User: The target is dihydrodipicolinate reductase from Rhodobacterales, possibly just one domain: MKLSGFLKALAVGITLTVPAMAQQVGRITSEEVFRAYALNRLWLADGGQVEIFADGRLRADWGGRILNAQWQWDAQRQMMCREGDFDGAARPYECQIISLTETGMSISRFEGRGPTFRFVEAVE

The starting nanobody is: QVQLVESGGGSAQPGGSLRLSCAVSGSNVKIYPIGWFRQAPGKQRELVARISVGDGSTNYADSVKGRFTISRDNGWNTVYLQSNSLKPEDSAVYYCNVIGWDYILGQLIVYWGQGTQVTVSS

Backbone model:
């Protein structure tokens, strides 16, 4: 793809990547903020959704593939950690960076070394 | 620094209504979602309603959908919870909540009001 085609798209006002880059507000570093912000809500991403429950359950649906997990807050890591089953396969214990964004929430896998998934809260 | 003051609690009959208010003020913080939580004796605090970060859309717990409405005034100083068709199960202390980015501390902080009691007779 030529660079000129990319610049024309930007000139026509395709700024979707810029709003996404500017969306981060800050990392959630305490369990109190995590519980107040993330729990008992339906979070939507491209191709999936996540719900994190106060009783320690976490459920995600990625295109019909279901993650059923237990989560806990790790105060030393300042991360949410979870372990469970994804579509019948074990999903090992993994800690994740949770951030508040201008449009909702993000989750960065593998202690922030892996991919970041961005969520908005579902509307009624 | 954020201060939250709830009001509008009290007693109601089943099927009645109450309007809760939360006055919000703050400095040196950027305020994000504003919500209402409640806690009944012996139970965990639960989300009732909130205004989402991005587009300002509203969200409700299943137990209050169609009965409760969250809103705010044009000055952004007061958030309301209009609580209609009240049931004894709605009896709880109701707390206003905001999440703020504290520019001095460089971190997110949760802020709670003192709570306002709602009691629906059986």
């Amino acid at each position: 793809m030529k660079l000129s085609g990319f610049l024309k798209a930007l000139a026509v006002g395709i700024t979707l990547t810029v709003p996404a880059m500017a969306q981060q507000v800050g990392r959630i570093t305490s369990e109190e903020v995590f519980r107040a912000y993330a729990l008992n809500r339906l979070w939507l991403a491209d191709g999936g959704q996540v719900e994190i429950f106060a009783d320690g359950r976490l459920r995600a649906d990625w295109g019909g593939r279901i993650l059923n997990a237990q989560w806990q807050w790790d105060a030393q890591r300042q991360m949410m950690c979870r372990e469970g089953d994804f579509d019948g396969a074990a999903r090992p214990y993994e800690c994740q960076i949770i951030s508040l964004t201008e449009t909702g929430m993000s989750i960065s896998r593998f202690e922030g070394r892996g991919p970041t998934f961005r969520f908005v809260e579902a509307v009624e | 620094q954020v201060q939250l003051v709830e009001s509008g609690g009290g007693s109601a009959q089943p099927g009645g209504s109450l309007r809760l208010s939360c006055a919000v003020s703050g400095s040196n913080v950027k305020i994000y979602p504003i919500g209402w939580f409640r806690q009944a004796p012996g139970k965990q605090r639960e989300l009732v309603a909130r205004i989402s970060v991005g587009d300002g859309s509203t969200n409700y717990a299943d137990s209050v959908k169609g009965r409760f409405t969250i809103s705010r005034d044009n000055g952004w100083n007061t958030v309301y919870l209009q609580s209609n068709s009240l049931k004894p199960e709605d009896s709880a202390v109701y707390y206003c909540n905001v999440i703020g980015w504290d520019y001095i501390l460089g971190q997110l902080i949760v802020y709670w009001g003192q709570g306002t009691q709602v009691t629906v007779s059986s």

Where do they meet?

Advisor: The site spans a target helix carrying E32, V33, A36 and Y37, strand residues including L100 and E121, and loop residues including R41 and the tail, A122 to E124. Numbering is sequential along each chain. Every structure, and every verdict on binding, is computed rather than measured.

User: What does V110F do to complex formation?

Advisor: It is predicted to be strongly disfavoured. V110, in CDR3, nestles against target E32, V33 and A36, whereas the mutant has no reliable placement. An aromatic ring is probably too bulky against this helix.

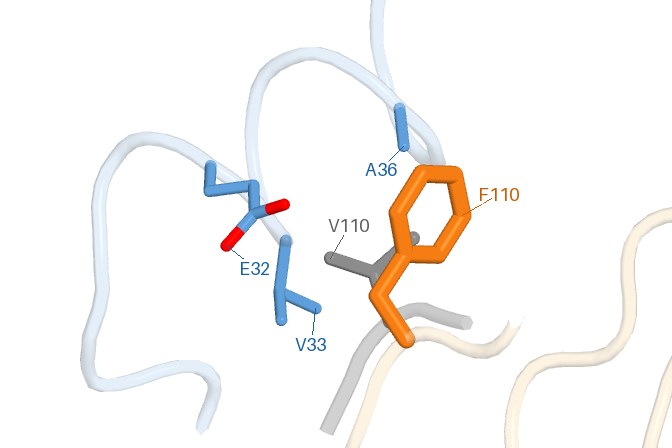
V110F beside target E32, V33 and A36, with the old side chain gray, the new orange and target residues blue. In every panel, a dashed line is a polar contact in that particular model; the text counts only contacts that most of the models share.

User: Does S57G undermine what the starting design does well?

Advisor: No, it is predicted to build on it. The CDR2 serine leans on target V123, which glycine only grazes, but binder T58 gains a backbone-to-backbone hydrogen bond with target E124. Removing the side chain may let the two backbones approach. This becomes the working design.

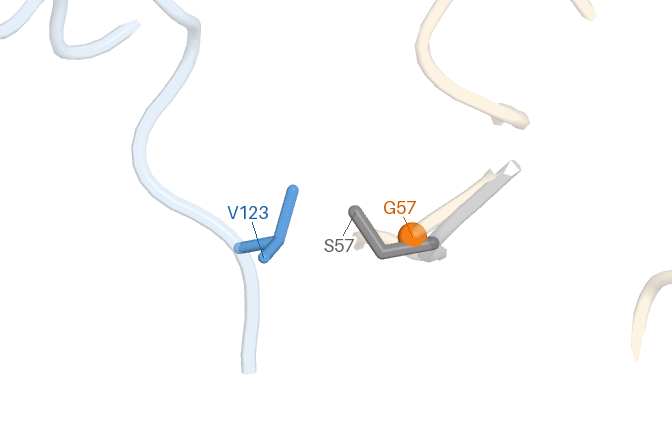
S57G beside target V123.

User: Would G57A leave it binding any differently?

Advisor: Yes, more weakly, by prediction. Alanine restores contact with target V123, but the hydrogen bonds from binder T58 and N59 to the backbone of target E124 and A122 disappear. Even a methyl group seems to obstruct the tail.

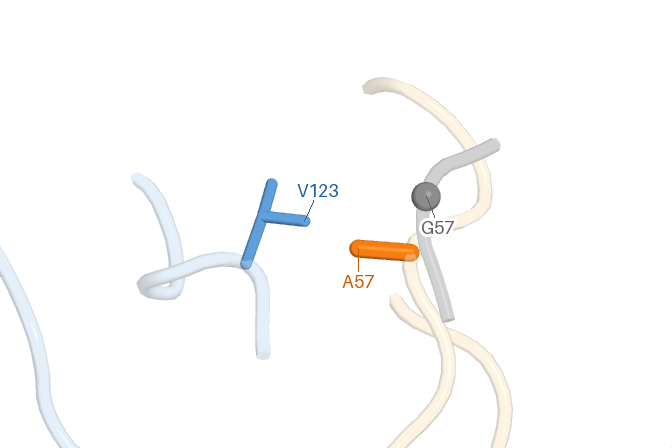
G57A beside target V123.

User: Judge the I34F mutant: does binding drop?

Advisor: Yes, predicted binding drops. Neither side chain at this CDR1 position touches the target steadily, so the contacts offer no explanation.

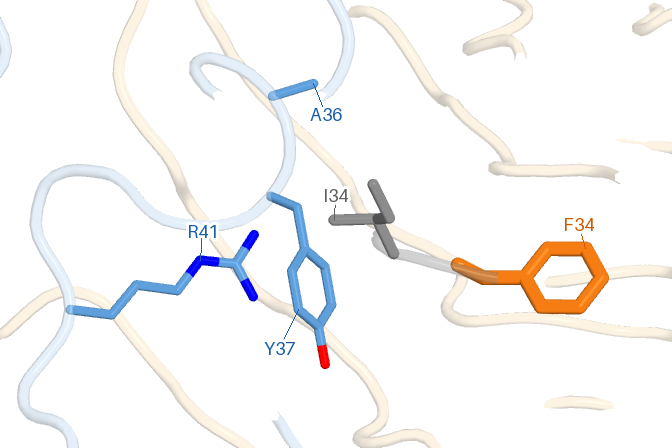
I34F with target A36, Y37 and R41.

User: How does G57L affect complex formation?

Advisor: It is predicted to be disfavoured. Leucine rests on target V123, a reasonable hydrophobic pairing, yet binder T58 again loses its bond to target E124. The added contact apparently cannot compensate.

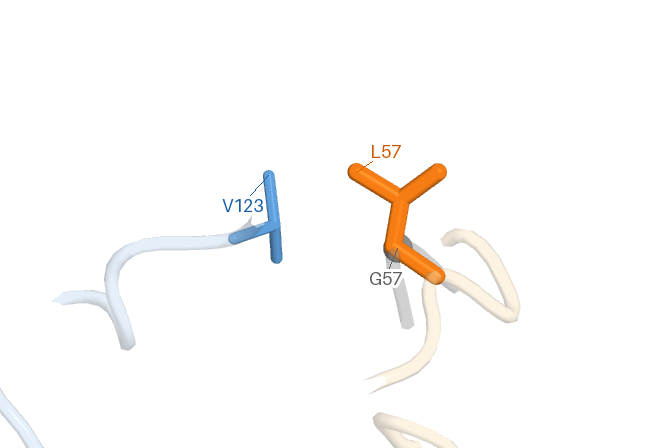
G57L beside target V123.

User: Does G54P undermine the working design?

Advisor: Yes, the prediction is that it does. Proline presses against target E102 and T103, which the CDR2 glycine only brushes, while binder Y60 loses its backbone hydrogen bond to target E124. The rigid ring may restrict how the loop settles.

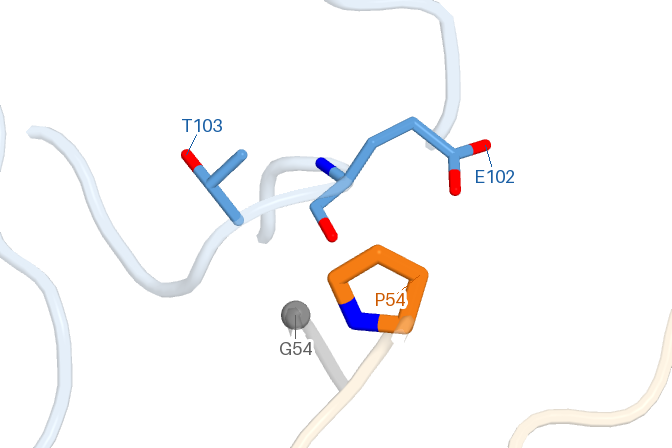
G54P beside target E102 and T103.

User: Would S52D change how strongly it binds?

Advisor: Yes, it is expected to bind much more weakly. In CDR2, S52 hydrogen-bonds to target E121, and aspartate puts a negative charge beside that glutamate instead. The binder shifts, probably through repulsion. Its R50 loses both a salt bridge to target E121 and a hydrogen bond to the target Y37 backbone, and its T58 lets go of target E124.

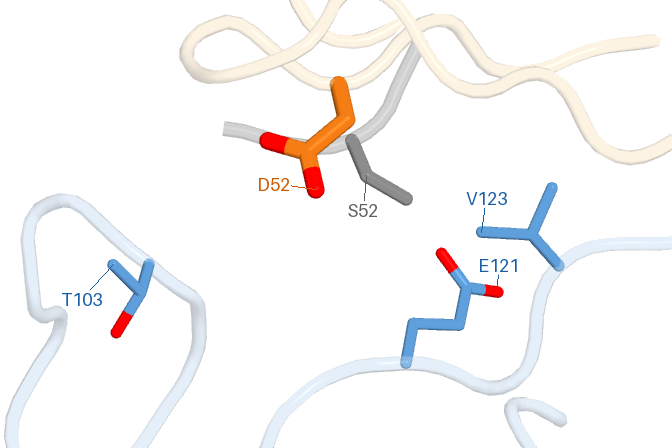
S52D with target T103, E121 and V123.

User: Does binding drop with G57M?

Advisor: Yes, it drops steeply in the model. Methionine lies against target V123 and binder N59 gains contact with target E121, but binder S52, T58 and N59 lose hydrogen bonds to target E121, E124 and A122, respectively. Like serine, alanine and leucine, it suggests that a side chain here costs more than it earns.

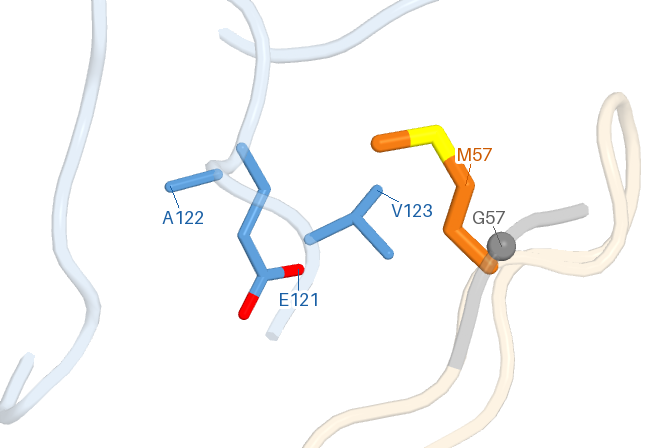
G57M with target E121, A122 and V123.

User: What is the outcome of N59D for complex formation?

Advisor: It is predicted to be heavily disfavoured. N59, in CDR2, hydrogen-bonds to target E121 and the A122 backbone, while aspartate holds no lasting contact. The binder moves, and target E124 loses hydrogen bonds with binder T58 and Y60 and a salt bridge with binder K65. Aspartate lacks the amide's hydrogen-bond donor and is probably repelled by this acidic stretch.

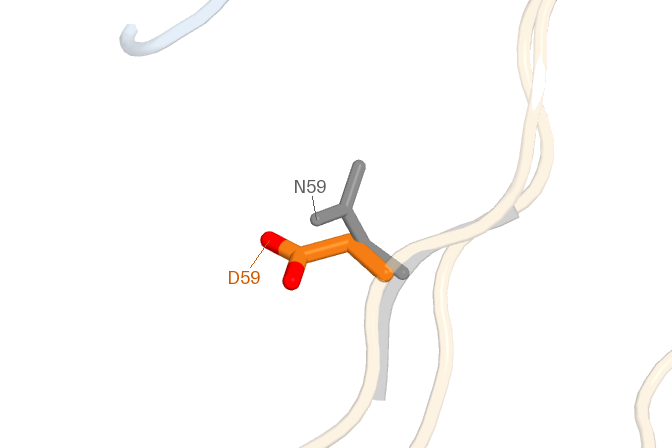
N59D, with the old binder superimposed on the new pose.

User: Does I99T undermine the working design?

Advisor: Yes, severely, according to the prediction. I99, in CDR3, sits against target V33 and Y37, and with threonine no dependable complex emerges. A smaller, more polar side chain probably covers this hydrophobic patch poorly.

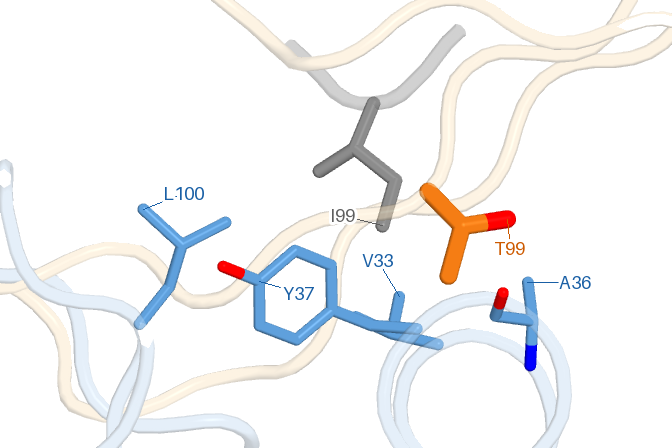
I99T overlaid on the earlier pose, with target V33, A36, Y37 and L100.

User: Would the Y103L mutant bind any differently?

Advisor: No, predicted binding is essentially the same. Neither residue at this CDR3 position keeps steady contact with the target. Binder N59 and Y60 pick up contacts with target E121 and E124, without evident benefit, and the edit is not kept.

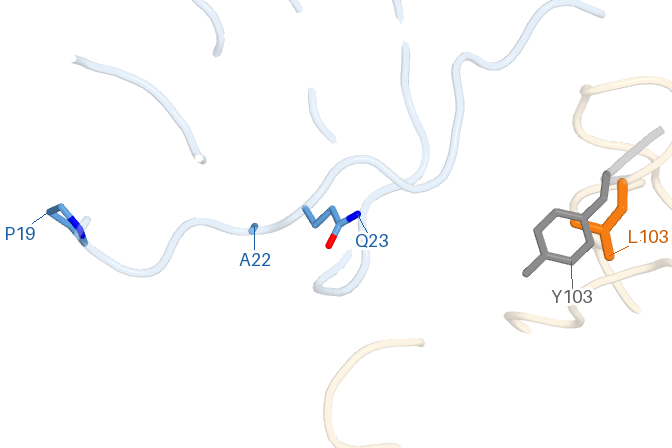
Y103L with target P19, A22 and Q23.

User: Judge G54E: does binding drop?

Advisor: Yes, computed binding falls sharply. Where glycine only skims the surface, glutamate sits near target E102, and the like charges presumably repel. Binder S52 and Y60 lose hydrogen bonds to target E121 and E124, and binder I99 leaves target V33.

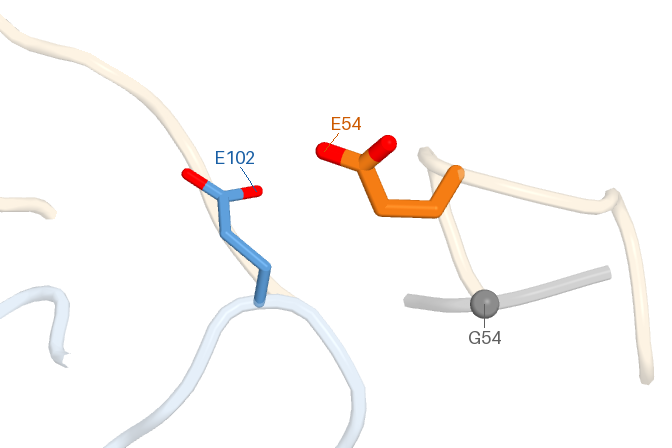
G54E beside target E102, with the old binder superimposed on the new pose.

User: What does R50Y do to complex formation?

Advisor: It is predicted to be greatly disfavoured. Although close to the positive target R41, this CDR2 arginine forms a salt bridge with target E121 and a hydrogen bond to the Y37 backbone. Tyrosine touches target R41 and hydrogen-bonds to E121, but supplies neither the charge nor that backbone bond. Binder T58, Y60 and N59 also lose their hydrogen bonds to the target's tail.

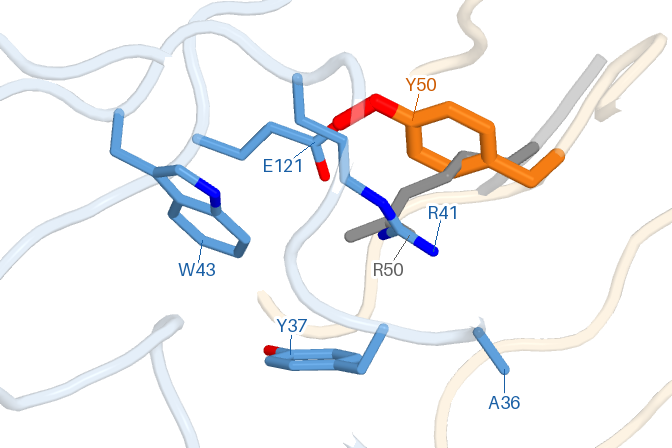
R50Y with target A36, Y37, R41, W43 and E121.

User: Does R50D undermine the working design?

Advisor: Yes, the predicted damage is large, and the mutant cannot be placed with confidence. Aspartate might seem to suit target R41, but it is short and trades attraction to target E121 for likely repulsion.

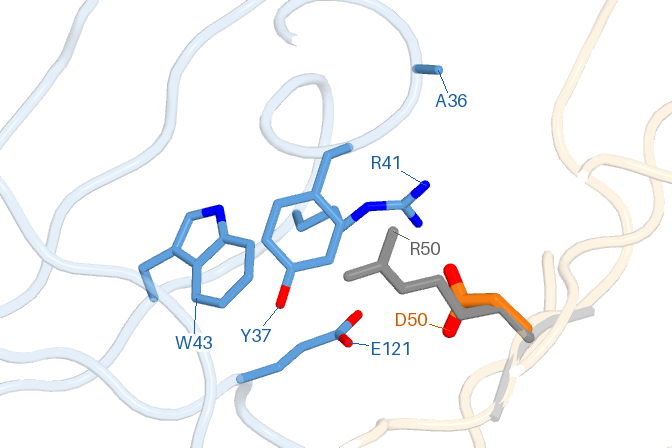
R50D overlaid on the earlier pose, with target A36, Y37, R41, W43 and E121.

User: Would I34W make any difference to binding?

Advisor: No, essentially none is predicted, so isoleucine stays. Tryptophan makes no steady target contact either. Since it is larger than phenylalanine, bulk alone cannot explain the I34F result.

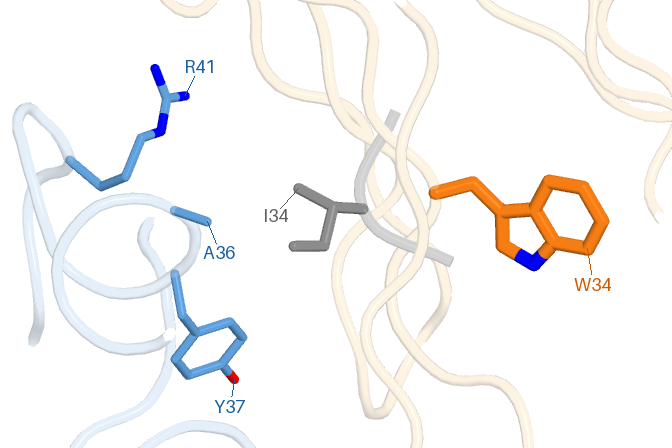
I34W with target A36, Y37 and R41.

User: Does binding drop with P33I?

Advisor: No, predicted binding climbs. In the working design this CDR1 proline has no steady contact, whereas isoleucine lies against target Y37, plausibly extending the hydrophobic cover on the helix. Binder F37 and N59 gain contacts with target A36 and E121, and the binder Y60 backbone hydrogen-bonds to target R41. Binder R50 stops resting on target R41, and binder S52 and T58 lose their bonds to target E121 and E124, so those bonds appear dispensable here. P33I joins S57G in the working design.

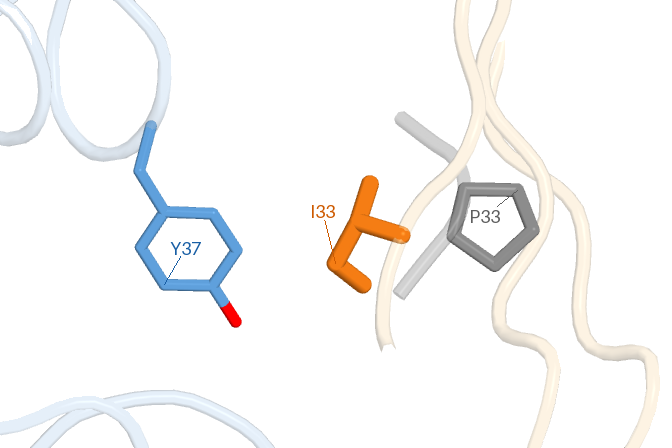
P33I beside target Y37.

User: How does R50L affect complex formation?

Advisor: It is predicted to be strongly disfavoured. Leucine touches target R41 but gives up arginine's salt bridge to target E121 and its hold on target Y37. Binder L47 and Y60 also lose their contacts with target R41. As with tyrosine and aspartate, arginine's charge and reach seem to outweigh any repulsion from that neighbour.

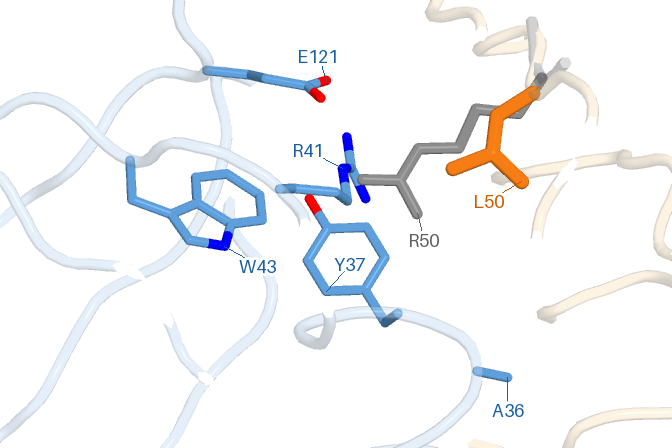
R50L with target A36, Y37, R41, W43 and E121.

User: Which design comes out best overall?

Advisor: P33I+S57G, which has a confidently modelled interface and is predicted to bind far better than the start: QVQLVESGGGSAQPGGSLRLSCAVSGSNVKIYIIGWFRQAPGKQRELVARISVGDGGTNYADSVKGRFTISRDNGWNTVYLQSNSLKPEDSAVYYCNVIGWDYILGQLIVYWGQGTQVTVSS

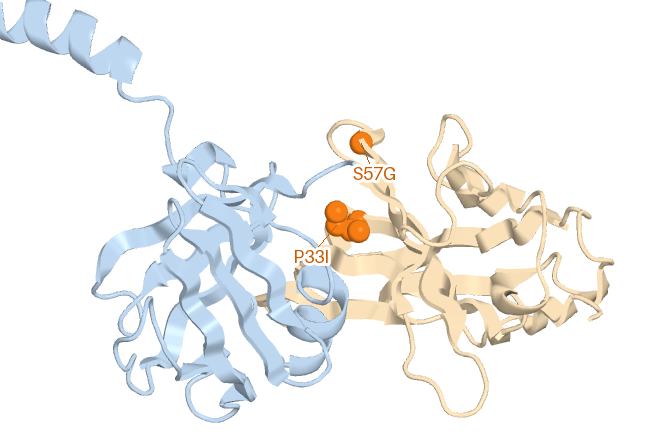
The final complex, with the target pale blue, the binder pale orange and side chains that differ from the start as orange spheres.

User: So what does this target want from a binder?

Advisor: The predictions favour branched hydrophobic side chains against the target helix: isoleucine at binder 33 and 99 on Y37, and a compact valine at 110 on E32, V33 and A36. Binder Y32 and L108 extend that cover to target L100, though neither is varied here.

Around target E121, they favour a positive charge and hydrogen-bond donors: arginine at binder 50 for the salt bridge, and asparagine at 59, which also reaches the target A122 backbone. Glycine is preferred at binder 54 and 57, probably because it leaves CDR2 room to settle. Binder 34 and 103 make no steady contact and show no gain from the edits tried.

They argue against acidic residues at binder 50, 52, 54 and 59, which face target glutamates, and against uncharged replacements for R50. They also disfavour proline at 54, a side chain at 57, phenylalanine at 34 or 110, and a small polar residue at 99.